The target is the catalytic domain of Gin, a serine recombinase from an Escherichia phage: MLIGYVRVSTNDQNTDLQRNALVCAGCEQIFEDKLSGTRTDRPGLKRALKRLQKGDTLVVWKLDRLGRSMKHLISLVGELRERGINFRSLTDSIDTSSPMGRFFFHVMGALAEMERELIIERTMAGLAAARNKG

The starting design is a 77-residue minibinder: SSEQLRRQMRFVFRRFRRLFRRVRRDRRRRERRLYRLYRRYREIMEMFKEEAGDDEELQDEIDEFTDDEFLELLEED

Co-folded model of the target and the binder:
Amino acid sequence: MLIGYVRVSTNDQNTDLQRNALVCAGCEQIFEDKLSGTRTDRPGLKRALKRLQKGDTLVVWKLDRLGRSMKHLISLVGELRERGINFRSLTDSIDTSSPMGRFFFHVMGALAEMERELIIERTMAGLAAARNKG
Amino acid sequence: SSEQLRRQMRFVFRRFRRLFRRVRRDRRRRERRLYRLYRRYREIMEMFKEEAGDDEELQDEIDEFTDDEFLELLEED
């Protein structure tokens, strides 16, 4: 089963675009959250994750609609894979049900490590970075 | 498919380029940071070469893309 997830805003054009794309991709159910500036809670995503079963696919319009950071996205998709659940992002051409999609997901993990090195130099220099390097 | 792989290579480079420019503008320890960033980028491009397998034309294309795009980034002063 394809289960869609959208993050919607007060801009109706963006809402229709995301929903239509998910319907065209074959999503049978679509869960949603409202775009909220500083809020991090995702009750719609939580409901979608609860509905998902082994063999299902979680479909989103774009990666940045799903998560706050690349590391969070990698963690989430890793959890889905452990549950036997596939992940697909329409505009990013990611589909973890295929070998190419799984490959690109490993690439995303390496990108997250690259970005983390910049963060470490700004906020957590010293002991944590030294421990990772050895 | 090879077309998907090319699209993903361009995506990776755009992310790398943005980070590289950021570090280059930050003068503190920038040489060391740029070298580490470039090394990480090279590691990712090796993953693309492994995915290309025995496709020698694609292997060469990945190498040329990696070198040519990075050279342009260095020269953009």

The site is mostly helical. It runs from Ser93 through a hydrophobic stretch (Met100, Phe103, Phe104, Val107, Leu111, Met114) to a charged end (Glu115, Glu117, Glu121, Arg122), and the binder lays its first two helices against it. Every binder residue named here is numbered 51 or lower, and every target residue 63 or higher.

All structures and binding effects below are computed, not measured. Each step applies mutations to the parent, the best design so far, and is compared with it.

Q: Where does the Gln8→Met + Arg22→Glu variant land relative to the parent?

A: Slightly above it in predicted binding, so it becomes the parent. On the first helix, Gln8 touches the target's Phe104, while the nonpolar Met8 also reaches Met100 and Phe103. Glu22 turns a like-charge encounter with the target's Arg122 into a salt bridge. Either change could account for the gain.

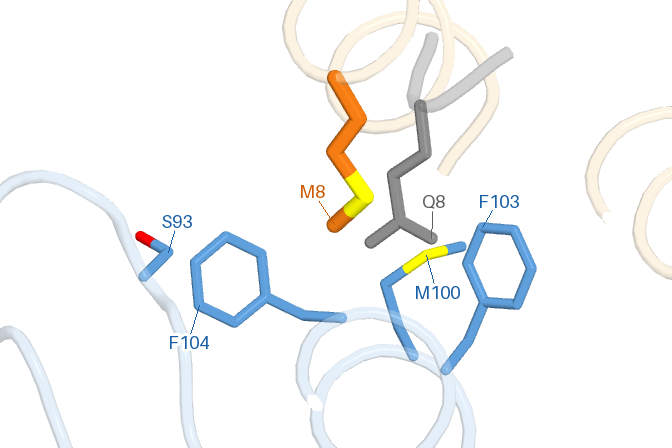
Gln8→Met is shown with the old side chain gray, the new one orange, and target residues including Met100, Phe103 and Phe104 blue. The close-ups each come from a single predicted structure, whose polar contacts are dashed; the discussion ignores those that don't recur across predictions.

Q: What is Glu3→Arg + Arg15→Trp likely to do to binding?

A: Next to nothing, by prediction, and the parent stays. Position 3 makes no lasting contact either way. Arg15, midway along the first helix, lies against the target's Met70 and Leu111 and pairs with Glu115, whereas Trp15 keeps only Met70.

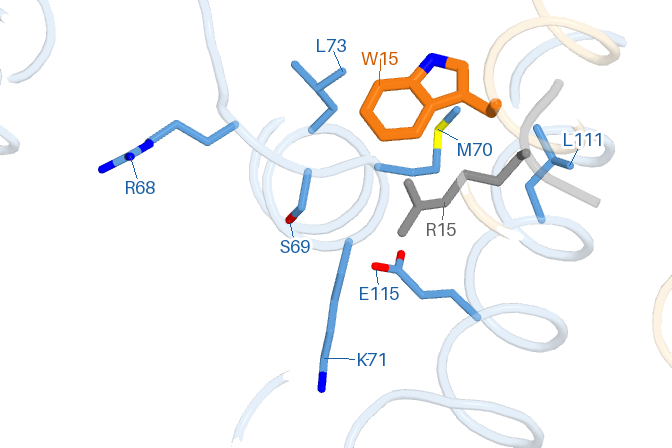
Arg15→Trp is shown with target Met70, Leu111 and Glu115.

Q: Does Arg15→Trp + Tyr38→Glu reduce the binder's predicted affinity?

A: No, it leaves it about as is, and neither mutation is kept. Trp15 gives up the salt bridge but now spreads across the target's Met70, Ile74, Leu111, Met114 and Glu115. The binder's Phe11 and Leu19 lose some packing, which may offset that. Position 38, on the second helix, stays out of the interface.

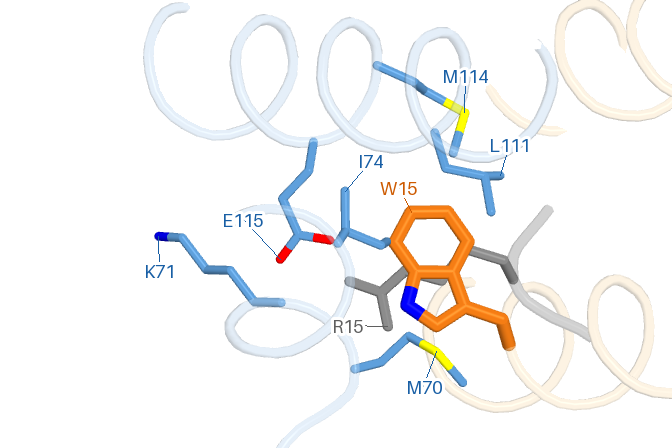
Arg15→Trp is shown with target Met70, Ile74, Leu111 and Met114.

Q: Is Arg15→Trp + Arg27→Gly likely to hurt the interaction?

A: No, it is predicted to help slightly, and both mutations carry forward. Trp15 again lacks the Glu115 salt bridge, but keeps the target's Met70 and Leu111 and adds Asp64, Ser69 and Leu73. Position 27 lies in a loop without lasting target contact. The broad ring may suit this surface, or glycine may ease the turn.

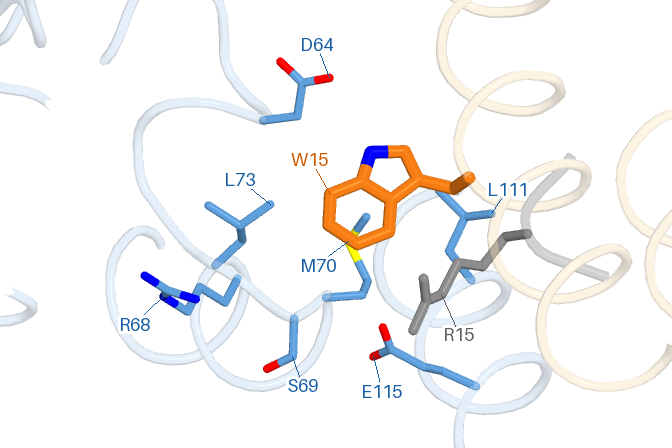
Arg15→Trp is shown with target Asp64, Ser69, Met70, Leu73 and Leu111.

Q: Can the Arg7→Tyr + Met47→Phe variant out-bind the parent?

A: No, it is predicted to fall slightly short and is dropped. Tyr7 leaves the target's Ser93 to hydrogen-bond with Asp92. On the second helix, Met47 rests on His106 and Val107, but the stiffer Phe47 meets Phe103 instead. The binder's Phe11 also loses Met70 and Leu111, suggesting a small shift in seating.

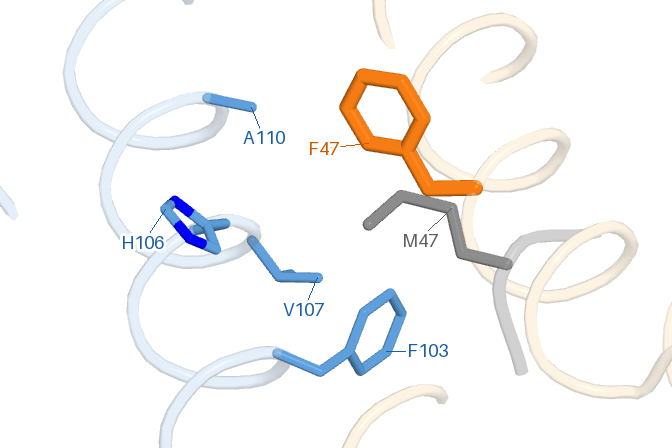
Met47→Phe is shown with target Phe103, His106 and Val107.

Q: Does Phe48→Ile + Glu51→Val strengthen the binder's hold?

A: No, modelled binding gets weaker, so the parent stands. On the second helix, Phe48 covers the target's Phe103 and Val107, while the smaller Ile48 only grazes Phe103. Val51 touches Phe103 as Glu51 does. Losing the aromatic ring is the likelier cause, though it is not tested alone.

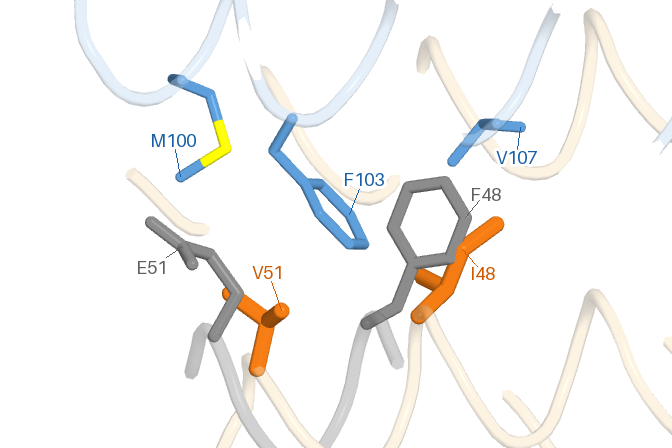
Phe48→Ile + Glu51→Val is shown with target Met100, Phe103 and Val107.

Q: Where does Arg7→Tyr + Glu51→Tyr land relative to the parent?

A: On par in predicted binding, so it is not adopted. Tyr7 trades the target's Ser93 for Leu63, Ile94 and a hydrogen bond to Asp92. Tyr51 keeps Phe103 and adds Met100. The contacts do not explain why this extra packing brings no gain.

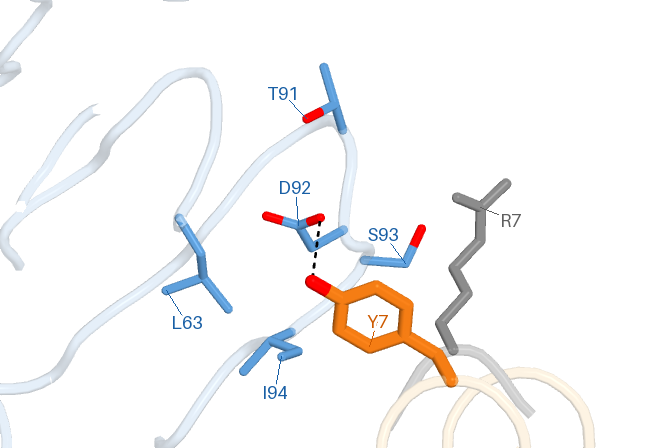
Arg7→Tyr is shown with target Leu63, Asp92, Ser93 and Ile94.

Q: What is Gln4→Leu + Phe11→Asn likely to do to binding?

A: It is expected to diminish it, and the parent stays. Leu4 keeps the target's Met100 and adds Ile94. Phe11, however, sits among Leu63, Met70 and Leu111, and Asn11 retains only Met70. A short polar amide is probably a poor substitute for a ring in such oily surroundings.

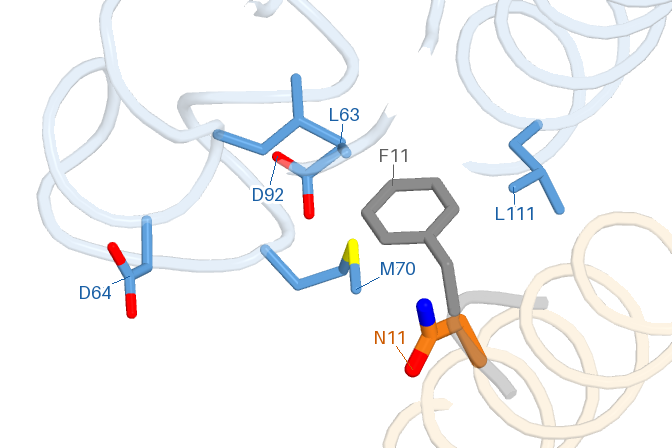
Phe11→Asn is shown with target Leu63, Met70 and Leu111.

Q: Does Met8→Val + Phe11→Met reduce predicted affinity?

A: Yes, it reduces it, and the pair is discarded. Val8 reaches the target's Phe104 but no longer Met100 or Phe103. Met11, like asparagine, holds Met70 and loses Leu63 and Leu111. Both replacements are hydrophobic, so size and shape appear to matter as well.

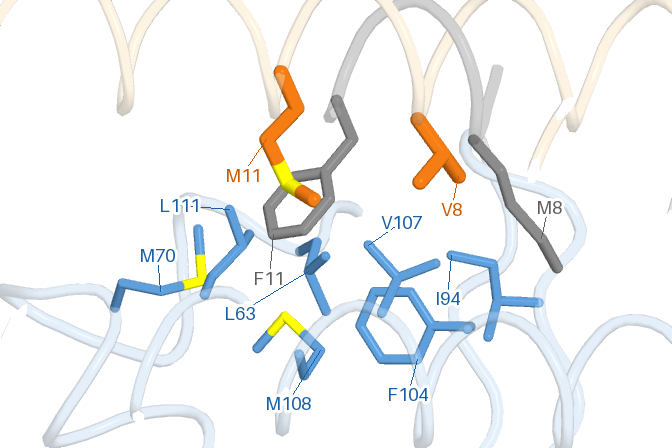
Met8→Val + Phe11→Met is shown with target Leu63, Met70, Phe104 and Leu111.

Q: Is Arg7→Leu + Glu51→Thr likely to hurt the interaction?

A: No, the modelled interaction stays about the same, and the parent is retained. Leu7 moves from the target's Ser93 to Asp92, and Thr51 preserves the Phe103 contact. Neither original charge seems essential here.

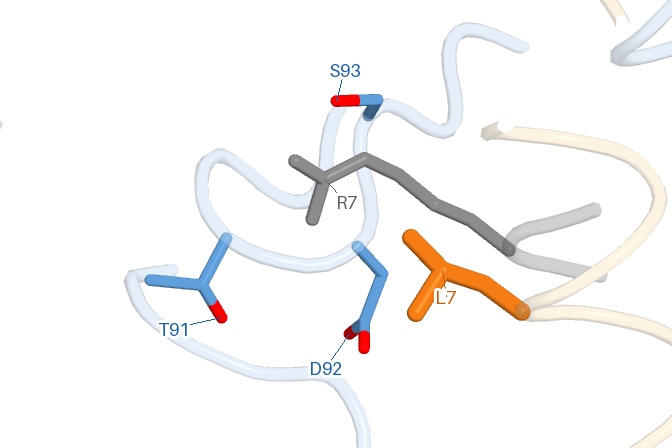
Arg7→Leu is shown with target Thr91, Asp92 and Ser93.

Q: Can the Arg36→Glu + Met47→Ser variant out-bind the parent?

A: No, it falls short in the prediction and is set aside. Arg36, on the second helix, forms a salt bridge with the target's Glu117, whereas Glu36 puts a negative charge near Glu121. Little Ser47 abandons His106 and Val107 and merely brushes Phe103. Repulsion and lost packing may both contribute.

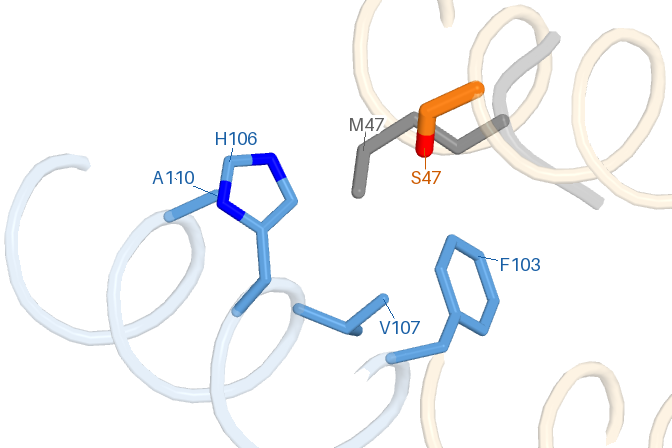
Met47→Ser is shown with target Phe103, His106 and Val107.

Q: Does Ser1→Leu + Phe48→Trp strengthen the binder's hold?

A: No, predicted binding gets far weaker, and neither mutation is kept. In the parent, Ser1 skims the target's Met100 and Phe48 sits against Phe103 and Val107. The variant cannot be placed reliably on the target, so its contacts are unknown. Tryptophan may be too bulky at position 48, but that is conjecture.

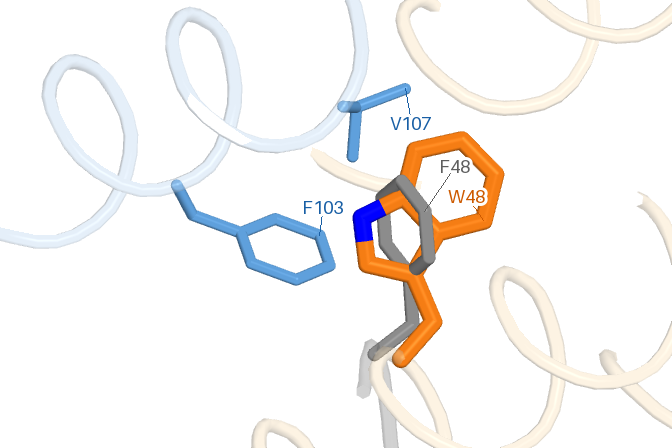
Phe48→Trp is shown with target Phe103 and Val107.

Q: Where does Met8→Trp + Leu19→Val land relative to the parent?

A: Above it in predicted binding, making it the new parent. Trp8 keeps the target's Phe104 and exchanges Met100 and Phe103 for Leu63 and Ile94, a hydrophobic patch that its large ring may fill well. The shorter Val19 keeps Leu118 but releases Met114 and Glu115. Meanwhile the binder's Trp15 gains Met114 and a hydrogen bond to Glu115, so valine may be making room for it.

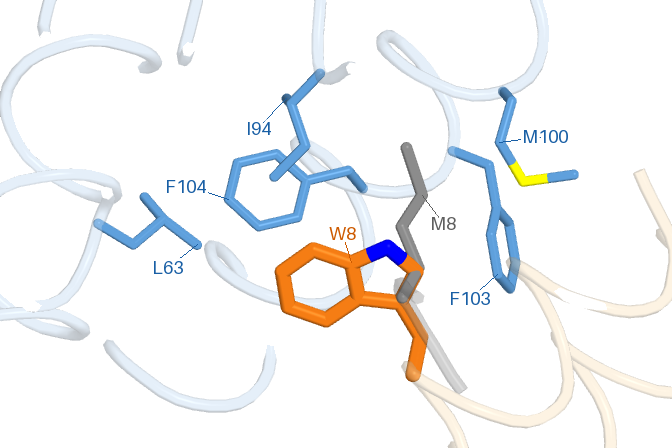
Met8→Trp is shown with target Leu63, Ile94 and Phe104.

Q: What is Arg18→Phe + Glu51→Met likely to do to binding?

A: It is predicted to diminish it greatly, so neither mutation is kept. Phe18, on the first helix, loses arginine's salt bridge to the target's Glu115 and finds no lasting partner. Met51 keeps Phe103 and adds Met100, while the binder's Trp15 shifts off Met114. These changes do not clearly account for so large a drop.

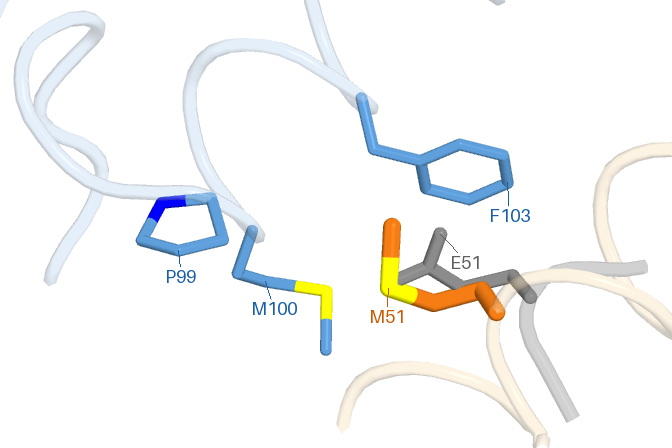
Glu51→Met is shown with target Pro99, Met100 and Phe103.

Q: Does Trp15→Arg + Glu51→Pro reduce predicted affinity?

A: Yes, by a large margin, and the parent stays. Arg15 regains its salt bridge to the target's Glu115 but gives up Ile74 and Met114, and the binder's Phe11 loses Leu73 and Ile74. Pro51 touches Met100 as well as Phe103, yet proline tends to disrupt helices. Either mutation could be costly.

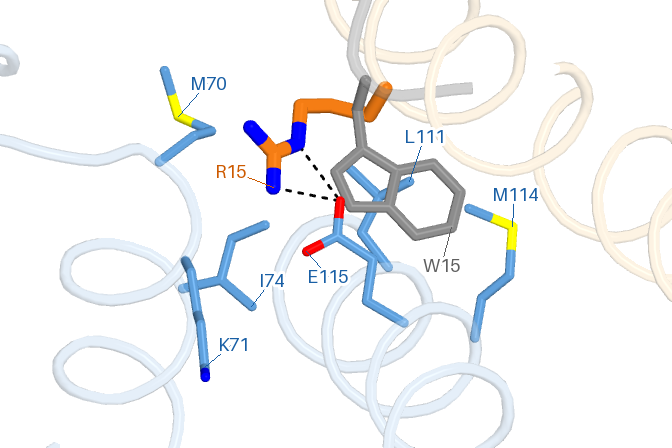
Trp15→Arg is shown with target Met70, Ile74, Met114 and Glu115.

Q: Is Ser1→Tyr + Arg14→Trp likely to hurt the interaction?

A: Yes, it is predicted to hurt badly and is dropped. At the binder's tip, Tyr1 settles on the target's Met100, which serine hardly reaches. Trp14 loses arginine's faint contact with Met70. These local changes explain little, although Phe11 slipping off the target's Leu73 and Ile74 suggests a wider rearrangement.

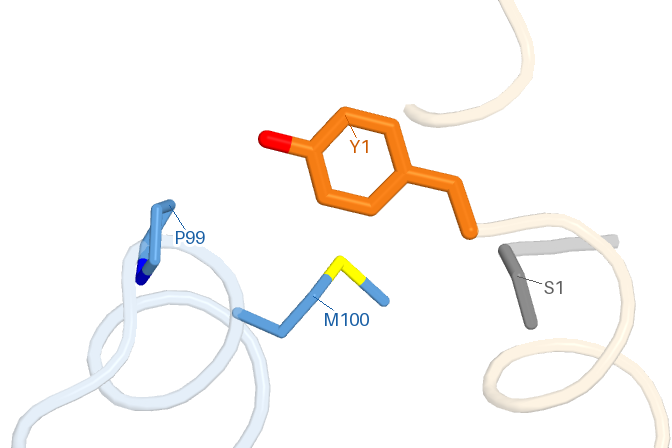
Ser1→Tyr is shown with target Pro99 and Met100.

Q: Can the Leu5→Phe + Trp8→Met variant out-bind the parent?

A: No, its computed binding falls short, and the parent stands. Phe5 keeps the target's Met100 but loses Phe103. Met8 returns to Met100, Phe103 and Phe104, leaving Leu63 and Ile94. This fits a preference for tryptophan at position 8, though Phe5 may share the blame.

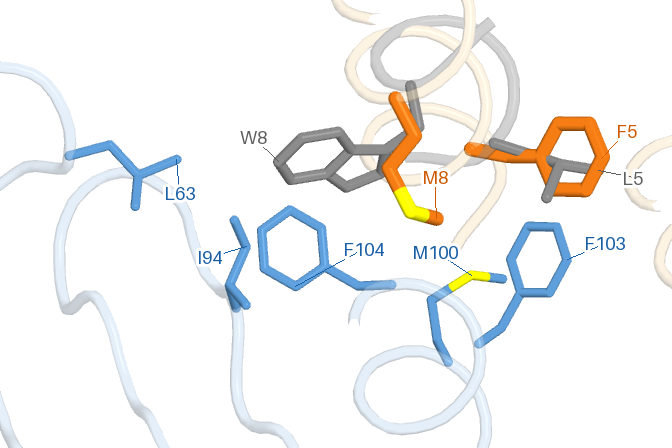
Leu5→Phe + Trp8→Met is shown with target Leu63, Ile94, Met100 and Phe103.

Q: Does Trp15→Arg + Glu51→Arg strengthen the binder's hold?

A: No, modelled binding gets far weaker, and the variant is discarded. Arg15 again pairs with the target's Glu115 while losing Ile74 and Met114. Arg51 keeps Phe103 and adds Pro99. A large drop without proline points toward Trp15 mattering in this parent, although position 51 changes too.

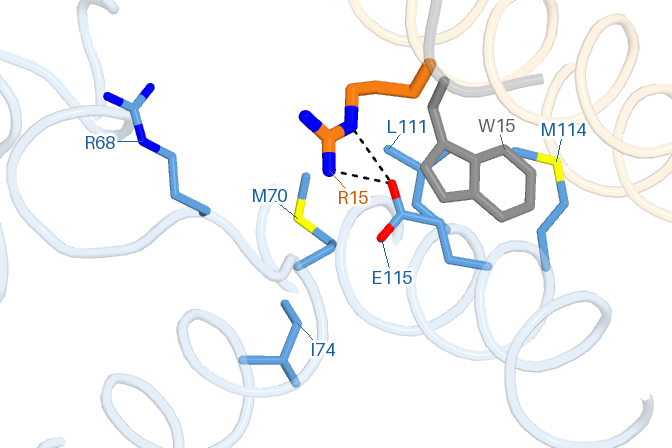
Trp15→Arg is shown with target Ile74, Leu111, Met114 and Glu115.

Q: Where does Arg18→Asn + Arg33→Lys land relative to the parent?

A: On par in predicted binding, so the parent is kept. Asn18 loses the salt bridge to the target's Glu115 and just grazes Met70. Lys33, on the second helix, touches Glu121 without arginine's salt bridge. Those bridges seem dispensable, which argues against the broken Glu115 pair alone explaining the Arg18→Phe + Glu51→Met result.

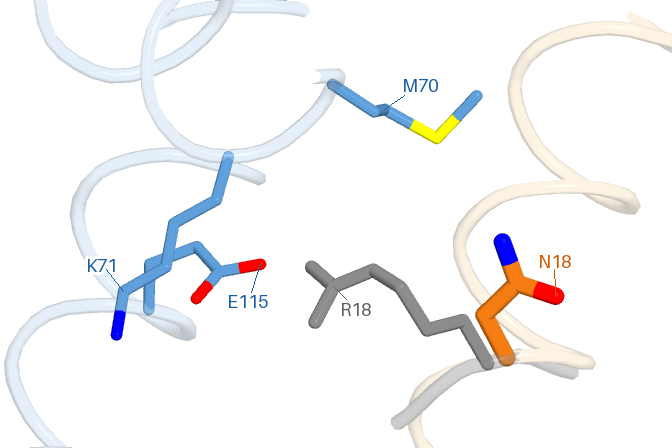
Arg18→Asn is shown with target Met70, Lys71 and Glu115.

The best design overall comes from the Met8→Trp + Leu19→Val step: SSEQLRRWMRFVFRWFRRVFREVRRDGRRRERRLYRLYRRYREIMEMFKEEAGDDEELQDEIDEFTDDEFLELLEED

It differs from the start by Gln8→Trp + Arg15→Trp + Leu19→Val + Arg22→Glu + Arg27→Gly. Its predicted binding is far better than the starting design's, with moderate confidence in the modelled interface.

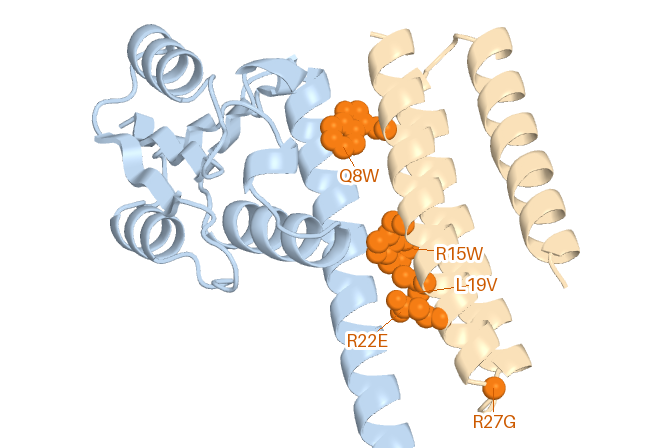
The final complex is shown with the target pale blue, the binder pale orange, and side chains that differ from the start as orange spheres.

What this target wants must be inferred, because every step pairs two mutations. The predictions favor an aromatic stripe along the binder's first helix. Trp8 meets the target's Leu63, Ile94 and Phe104. Phe11 lies among Met70, Leu73, Ile74, Met108 and Leu111. Trp15 covers Met70, Ile74, Leu111 and Met114 while hydrogen-bonding to Glu115. Its value seems to depend on its neighbors, perhaps including the compact Val19 against Leu118.

On the second helix, the predictions favor flexible Met47 against the target's His106 and Val107, and Phe48 against Phe103 and Val107. The binder's Arg33, Arg36 and Arg40 complement the acidic Glu117 and Glu121, though not every salt bridge appears necessary. Glu22 avoids a like charge beside the target's Arg122, but their salt bridge does not persist in the final model. Binder position 7 appears tolerant, and position 51 accepts tyrosine or threonine in the pairs tested.

The predictions disfavor variants that shrink binder positions 8 or 11, replace Met47 or Phe48, return arginine to position 15 in the final design, or put an acid at 36 or proline at 51. Variants with bulky hydrophobic residues at the peripheral positions 1, 14 and 18 also fare poorly, so large rings seem best reserved for places where the target offers a hydrophobic surface that fits them.